Target, the P53 and DNA damage-regulated protein of Anaeramoeba flamelloides (possibly a single domain): MDPKVKNYLCNIEQLAEEVLTEKQQIIDFDKKRQSNHESLAKLTKKKKLLENNRKIWLCLGDFFMKVESKKAVELIKTDQKQFDSEIKNLNTSIKKKSQEIFKLQGKANLVAGFNLKPIDQNITRPLKLDK

Starting binder, a nanobody of 117 residues: EVQLVESGGGLVQPGGSLRLSCAASGGTIANAAIGWFRQAPGKEREFVAAILQSRGTIAYADSVKGRFTISADNSKNTAYLQMNSLKPEDTAVYYCAKQSGGRDPDWGQGTLVTVSS

Predicted structure:
Amino acid sequence: MDPKVKNYLCNIEQLAEEVLTEKQQIIDFDKKRQSNHESLAKLTKKKKLLENNRKIWLCLGDFFMKVESKKAVELIKTDQKQFDSEIKNLNTSIKKKSQEIFKLQGKANLVAGFNLKPIDQNITRPLKLDK
Amino acid sequence: EVQLVESGGGLVQPGGSLRLSCAASGGTIANAAIGWFRQAPGKEREFVAAILQSRGTIAYADSVKGRFTISADNSKNTAYLQMNSLKPEDTAVYYCAKQSGGRDPDWGQGTLVTVSS
């Protein structure tokens, strides 16, 4: 195998693995975002709890902590902004890596001819998320 | 969807023992804090015990220290609360809680423990 073609194929494989990992990270962040959305909806409907600023148990710092309900709402809102940012950054990264994969595949085809298989579009396709 | 199912509650005399189980599905307990809370009638839900295996962390409320033991069995995806030397003030609905990806823990439906003569 031409050493240049071998290099292109190794780089494509590495980028494809990174894209799949980042897609899984988006799924994981989106699950957290959806869970927090439901929690926020429940908390904002408990008017007596919020008016009295009563404490509730939350997941905080890898464990459980009792936190005032108004503080809990603010923590969840802050989390949602962070999740949105992380998902946006990952989507941008996936787009850039997918473009690089297509460039490398084109270079490999020019050197080796037309015997190379195209990469699976499921790897490079944007991930659809539930709202 | 994470679901937690508590079992093992019941009526017991003071000084007796019970073992509570919290079976989890839809998510592993190996990398998340999981624990026990309780709520007596007319009172707020209070912390009893919790375990985070990945960090070797176990915590107990002062009121149960030395009497209760929390443990976990990853092969069954189940956490346990061994309750010894039970007192009438331990009477409550016991809830299992699991750390979620968000801020609100995943809660079980609860199991009633009554300690009475």

The site centres on target residues I56 to K66, two strands and a connecting loop that present aromatic W57, F63 and F64 and acidic D62. Neighbouring target helices contribute residues including K31, K32, S35, N36, S39, I76 and D79. The nanobody's CDR2 lies against the loop, its framework covers target W57, and its CDR3 reaches both strands and helices.

All structures and outcomes here are computational predictions, untested by experiment. Numbering runs sequentially along each chain and follows no antibody scheme. Each round modifies the best design so far, called the parent.

## Round 1: position 99

The substitution is Q to V at position 99 in CDR3, where glutamine rests against target C59 and D62. It weakens predicted affinity. Valine keeps C59 but trades D62 for target F64, and the binder shifts, losing contacts that include the backbone hydrogen bond from its R45 to target W57. A short, branched side chain may fit poorly beside the polar loop. The parent stays.

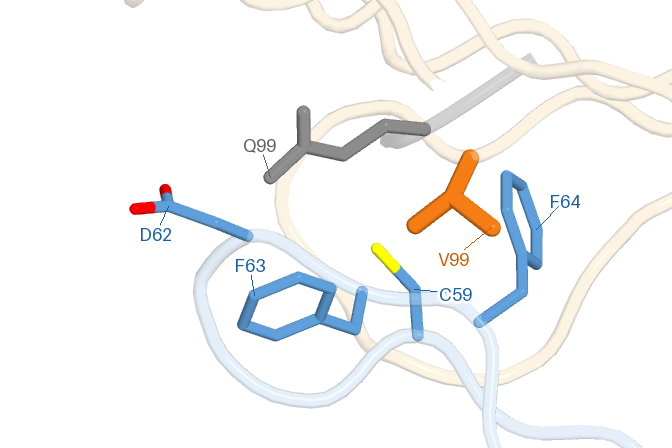
Q to V at position 99, with the old side chain gray, the new one orange, and target C59, D62, F63 and F64 blue. Dashes in these pictures mark polar contacts in a single prediction; a bond that most other predictions lack is treated as absent in the text.

## Round 2: positions 101 and 105

This round combines G to R at position 101, which grazes target K32, with P to E at position 105, which sits against target W57, L58, C59 and F64. The variant shows greatly reduced predicted binding and is dropped. It cannot be placed reliably on the target. A charge in the hydrophobic patch is a plausible cause, although arginine near K32 could also contribute.

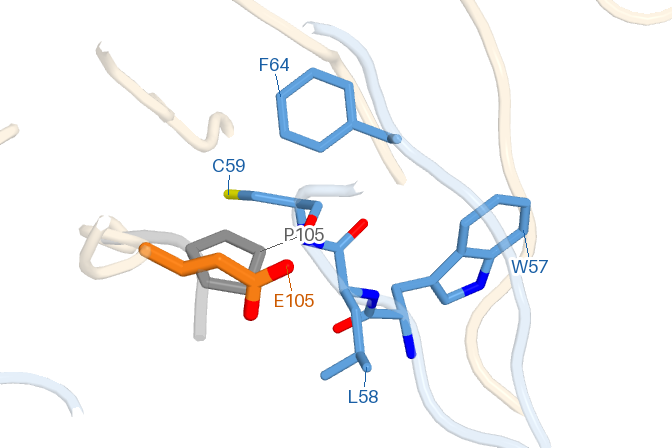
P to E at position 105, overlaid on the parent's pose, with target W57, L58, C59 and F64.

## Round 3: positions 59 and 105

A to M at position 59, a CDR2 contact with target F63, accompanies P to V at position 105, on the hydrophobic strand patch. The computed verdict is an impaired binder, so the parent stands. Methionine finds no stable contact, and valine retains target W57, L58 and F64 but loses C59. Either loss could explain the decline.

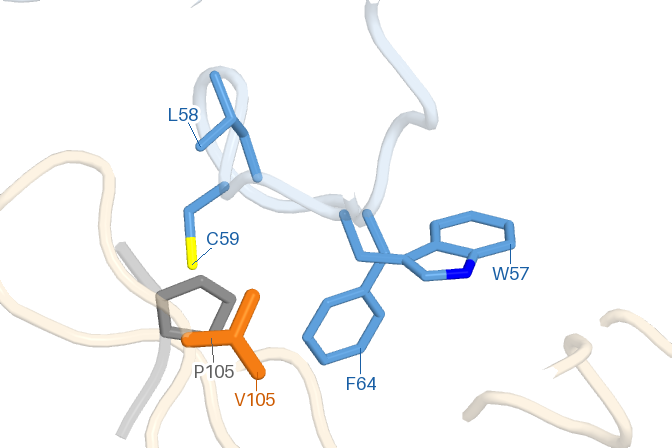
P to V at position 105, with target W57, L58, C59 and F64.

## Round 4: positions 102 and 103

The substitutions are G to I at position 102 and R to S at position 103. Glycine only brushes target K32, S35, N36 and C59. Arginine forms a salt bridge with target D79, hydrogen bonds with N36 and C59, and lies against L58 and I76. The predicted change in binding is a large decrease, and neither substitution is kept. No dependable pose emerges. Serine probably cannot replace arginine's reach and charge, and isoleucine may crowd the helix.

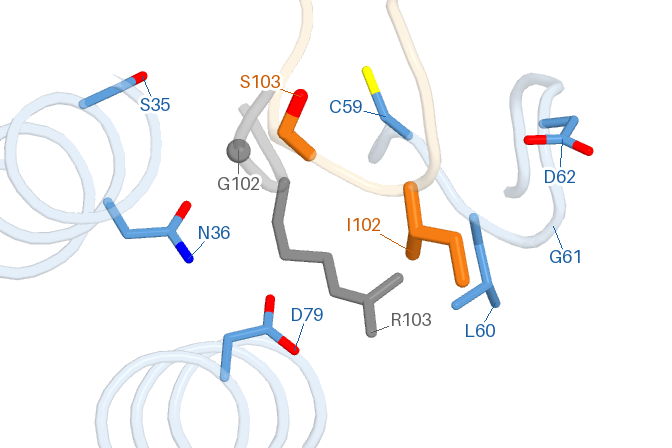
R to S at position 103 and G to I at position 102, overlaid on the parent's pose, with target S35, N36, C59 and D79.

## Round 5: positions 33 and 101

A to G at position 33 removes a CDR1 methyl group touching target F63 and F64, while G to S at position 101 adds a side chain near target K32. Predicted binding resembles that of the parent, which is retained. Glycine keeps only a faint contact with F64, serine meets K32, and binder Q99 gains contact with F64 and a hydrogen bond to the target D62 backbone. Gains and losses may cancel.

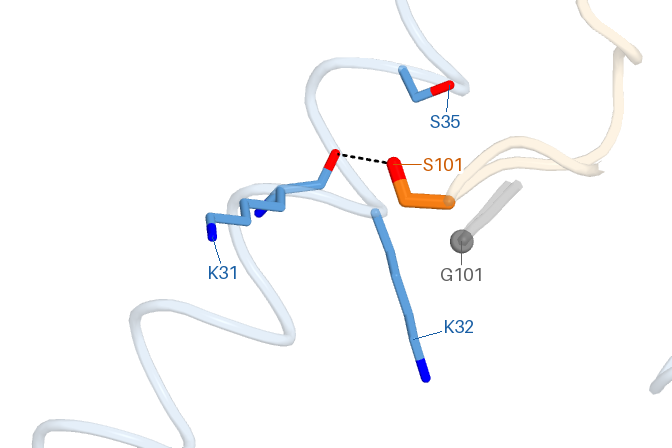
G to S at position 101, with target K31, K32 and S35.

## Round 6: positions 34 and 104

I to V at position 34, in marginal contact with target F64, is paired with D to R at position 104, which touches target S39. The pair sharply weakens predicted affinity and is discarded. With no reliable pose, contacts cannot settle the cause. Arginine is the more drastic change and may be repelled by nearby target K42, but valine could also disturb the nanobody's core.

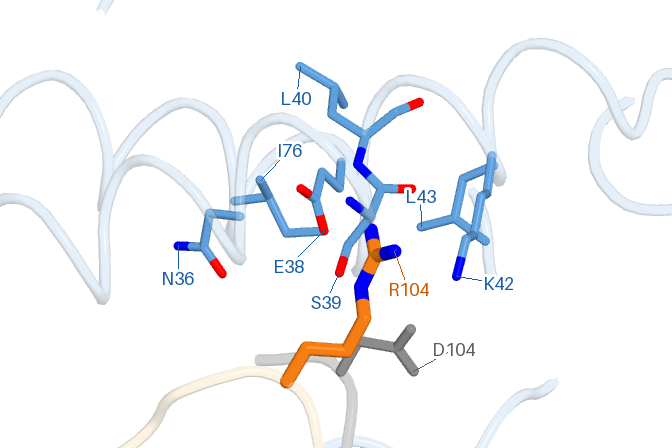
D to R at position 104, overlaid on the parent's pose, with target N36, S39, K42 and L43.

## Round 7: position 101

G to H at position 101 replaces the glycine that skims target K32. The variant shows improved predicted binding and becomes the parent. Histidine lies against both K31 and K32 of the target. Its ring probably covers the hydrocarbon portions of these lysines, extending the interface along the helix.

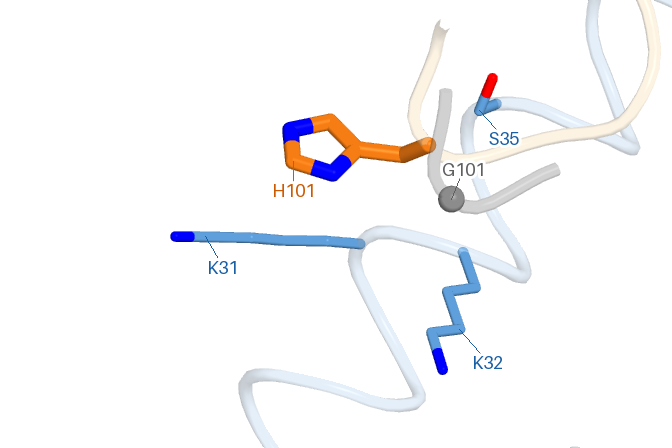
G to H at position 101, with target K31, K32 and S35.

## Round 8: position 102

The substitution is G to Y at position 102, where glycine now makes a backbone hydrogen bond to target S35. The prediction is an impaired binder, and glycine stays. Tyrosine touches S35 without that bond. Binder H101 also loses target K31, and binder R103 loses its backbone hydrogen bond to target N36, suggesting that the bulky ring displaces this stretch of CDR3.

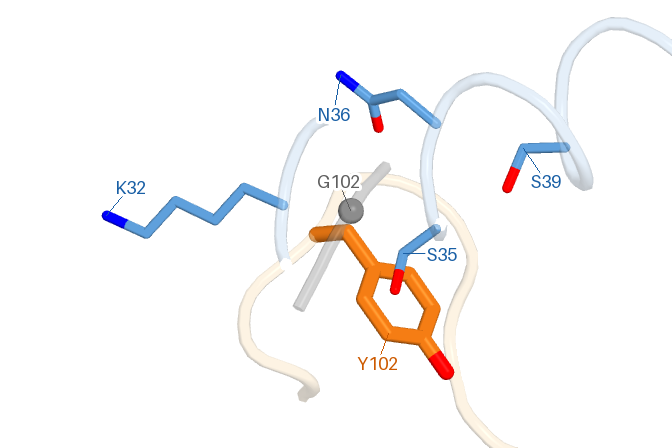
G to Y at position 102, with target K32, S35, N36 and S39.

## Round 9: position 104

D to L at position 104 exchanges an acid resting on target S39 for a nonpolar residue of similar size. Predicted binding increases, and leucine is carried forward. It still touches S39, while binder A33 gains target D62 and binder R103 loses target L58. These contacts do not clearly explain the gain. Leucine may simply cost less to shield from water than a charged group.

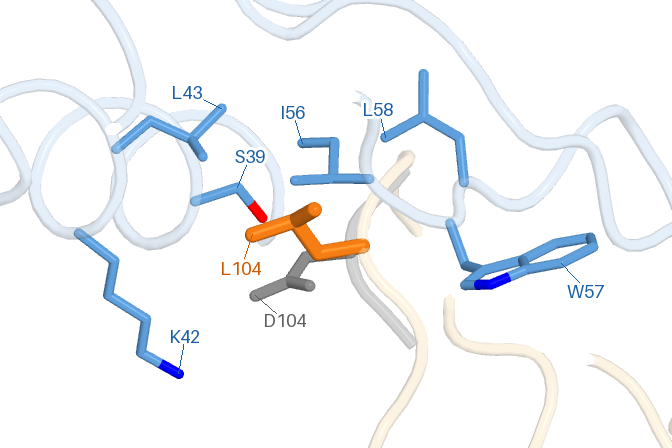
D to L at position 104, with target S39, K42, L43 and L58.

## Round 10: position 105

P to L at position 105 alters the residue seated on target W57, L58, C59 and F64. Predicted binding trails far behind that of the parent, which is kept. Leucine loses L58, and the effect spreads to CDR2, where binder L52 leaves target F63 and binder S54 loses its hydrogen bond to target D62. Hydrophobicity alone seems insufficient; proline's compact ring probably also sets the shape of CDR3.

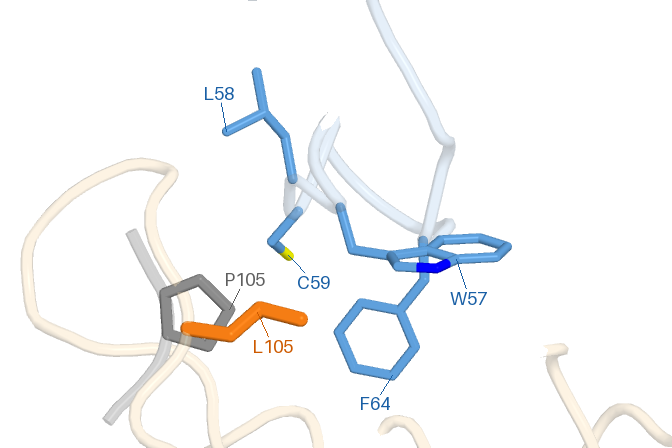
P to L at position 105, with target W57, L58, C59 and F64.

## Round 11: positions 55 and 102

This round joins R to K at position 55 with G to L at position 102. Arginine forms a salt bridge with target D62 and touches F63, while glycine hydrogen bonds to target S35. The variant shows much reduced predicted binding and is set aside. Lysine scarcely reaches D62 despite its charge, leucine meets S35 without the hydrogen bond, and binder R45 loses its backbone bond to target W57. Both substitutions may contribute.

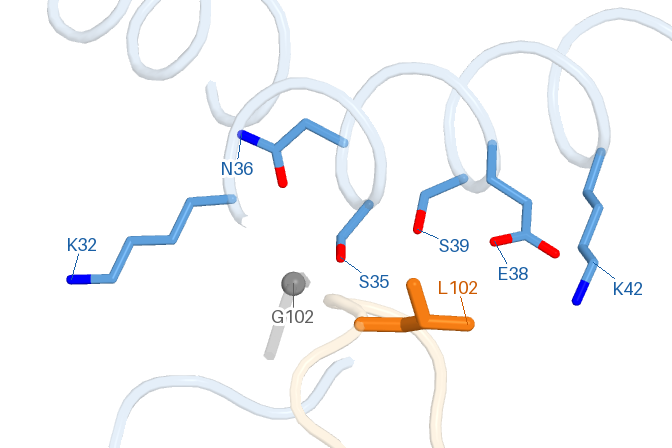
G to L at position 102, with target K32, S35, N36 and S39.

## Round 12: position 54

S to R at position 54 replaces a CDR2 serine hydrogen bonded to target D62. It leaves predicted affinity about as it is, and the parent remains. Arginine makes only a glancing contact with D62, with no salt bridge. The serine's bond appears dispensable, perhaps because binder R55 already pairs with that acid.

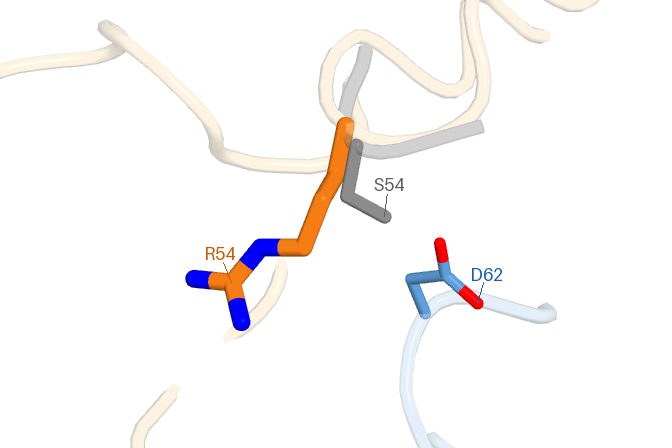
S to R at position 54, with target D62.

## Round 13: positions 97 and 101

A to Y at position 97, which touches target F64, is combined with H to D at position 101, which touches target K31 and K32. The computed verdict is a severely impaired binder, and the pair is dropped. No trustworthy pose is obtained. Tyrosine may be too large for the space against F64, although this round cannot separate the two effects.

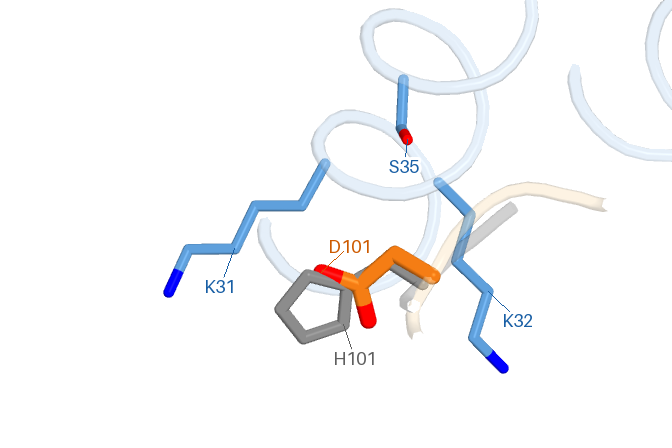
H to D at position 101, with target K31, K32 and S35.

## Round 14: positions 52 and 101

L to R at position 52, a CDR2 contact with target F63, now accompanies H to D at position 101, beside target K31 and K32. The predicted change in binding is an increase, and both substitutions enter the parent. Arginine keeps F63 and hydrogen bonds to the target D62 backbone, while aspartate stays against both lysines. Binder A33, A50 and A59 gain contact with F63, as binder A33, S54 and R55 give up some contact with D62.

Each new charge plausibly complements its surroundings, but neither can be credited alone. The result also points to tyrosine as the likelier problem in round 13.

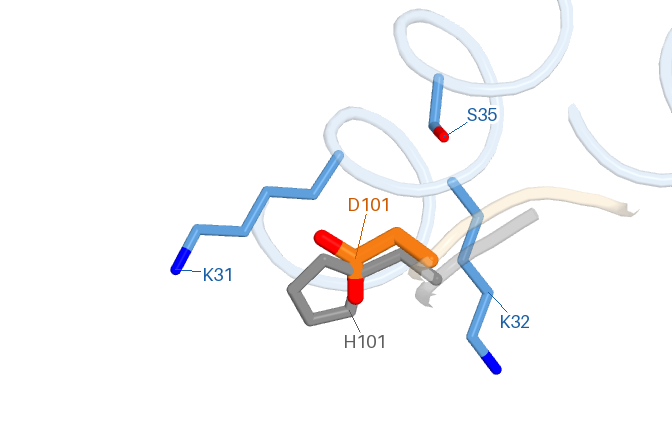
H to D at position 101, beside target K31, K32 and S35.

## Round 15: position 58

I to L at position 58 changes a CDR2 residue at the fringe of target F63. Predicted binding is similar to that of the parent, so isoleucine stays. Leucine is equally peripheral, which probably explains why the altered branching matters little.

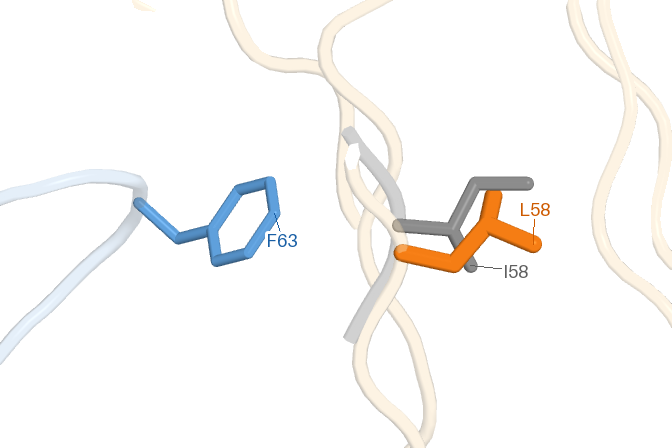
I to L at position 58, with target F63.

## Round 16: position 105

P to Y at position 105 places an aromatic ring where proline meets target W57, L58, C59 and F64. It greatly weakens predicted affinity and is not adopted. The variant's placement is uncertain. Despite the aromatic neighbours, tyrosine is probably too bulky, and it lacks proline's backbone constraint.

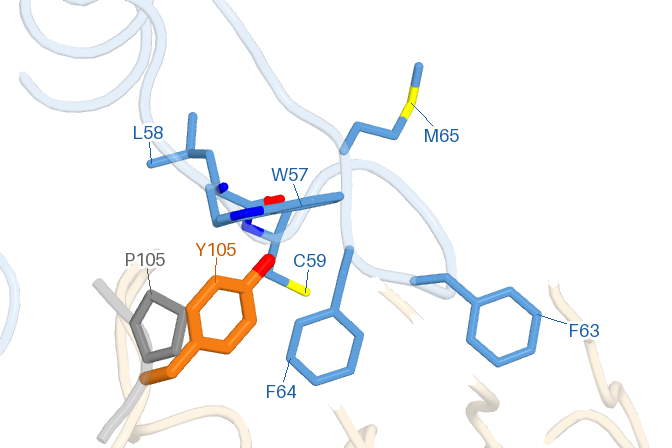
P to Y at position 105, with target W57, L58, C59 and F64.

## Round 17: position 105

P to E at position 105 is now made alone, at the same hydrophobic contact. The variant shows sharply reduced predicted binding, and proline is retained. Again there is no reliable pose. Glutamate likely both loosens the loop and brings charge onto a nonpolar surface, so it may have been enough to cause the decline in round 2.

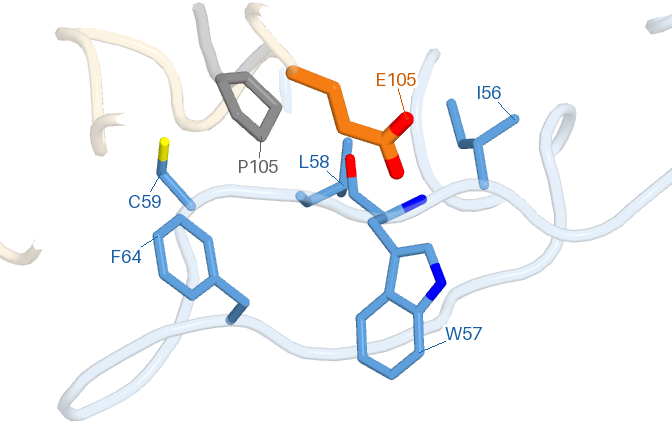
P to E at position 105, overlaid on the parent's pose, with target I56, W57, L58, C59 and F64.

## Round 18: positions 55 and 102

R to Y at position 55 replaces the salt bridge partner of target D62, and G to M at position 102 replaces the glycine bonded to target S35. Predicted binding falls far short of the parent's, and neither is kept. Tyrosine hydrogen bonds to D62, and methionine reaches target K32, S35, N36 and F83. However, the salt bridge and the S35 bond disappear, and binder R103 loses its bond to target N36 and part of its hydrogen bonding to C59. The added packing apparently cannot repay these polar losses.

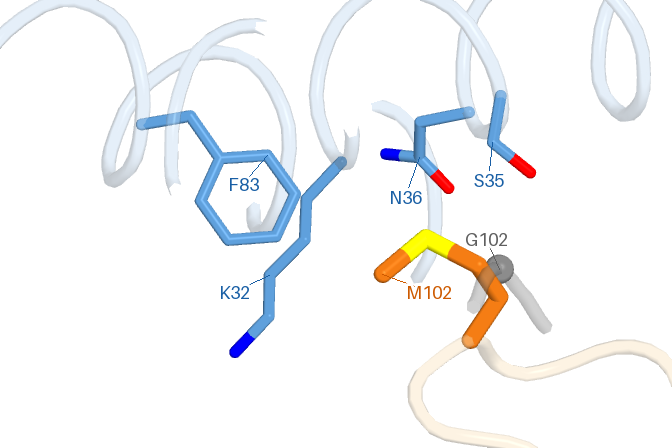
G to M at position 102, with target K32, S35, N36 and F83.

## Final design

The best design is the one from round 14: EVQLVESGGGLVQPGGSLRLSCAASGGTIANAAIGWFRQAPGKEREFVAAIRQSRGTIAYADSVKGRFTISADNSKNTAYLQMNSLKPEDTAVYYCAKQSDGRLPDWGQGTLVTVSS

Relative to the start, it carries L to R at position 52, G to D at position 101 (by way of histidine) and D to L at position 104. Its predicted binding is far better, and its interface is modelled with confidence.

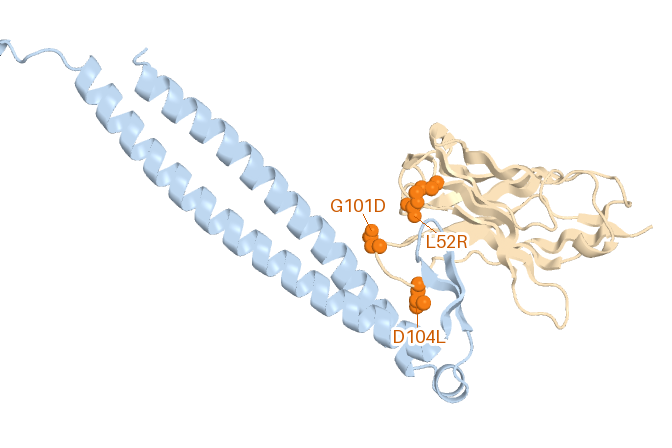
The final complex, with the target pale blue, the binder pale orange and the side chains that differ from the start as orange spheres.

## What the target wants from a binder

The predictions favor a close nonpolar fit over the target's aromatic residues. Binder F37, F47 and W107 cover target W57, while alanines at binder positions 33, 50, 59 and 97 accommodate target F63 and F64. Proline at binder position 105 is the best-supported preference, since leucine, tyrosine and glutamate each cause a large predicted loss alone.

In CDR3, the predictions favor histidine or aspartate at position 101 against target K31 and K32, glycine at 102 for the backbone bond to target S35, and arginine at 103 to link target N36, C59 and D79. Leucine suits position 104, where it finally touches target S39, K42 and L43. In CDR2, arginines at 52 and 55 engage the backbone and charge of target D62, respectively. Support for these arginines and for aspartate at 101 comes from paired substitutions and is less certain. Binder positions 54 and 58 tolerate the changes tried, without benefit.

The predictions argue against replacing binder P105 or adding bulk at position 102 and, more tentatively, against a large residue at 97, a positive charge at 104, or giving up the salt bridges to target D62 and D79.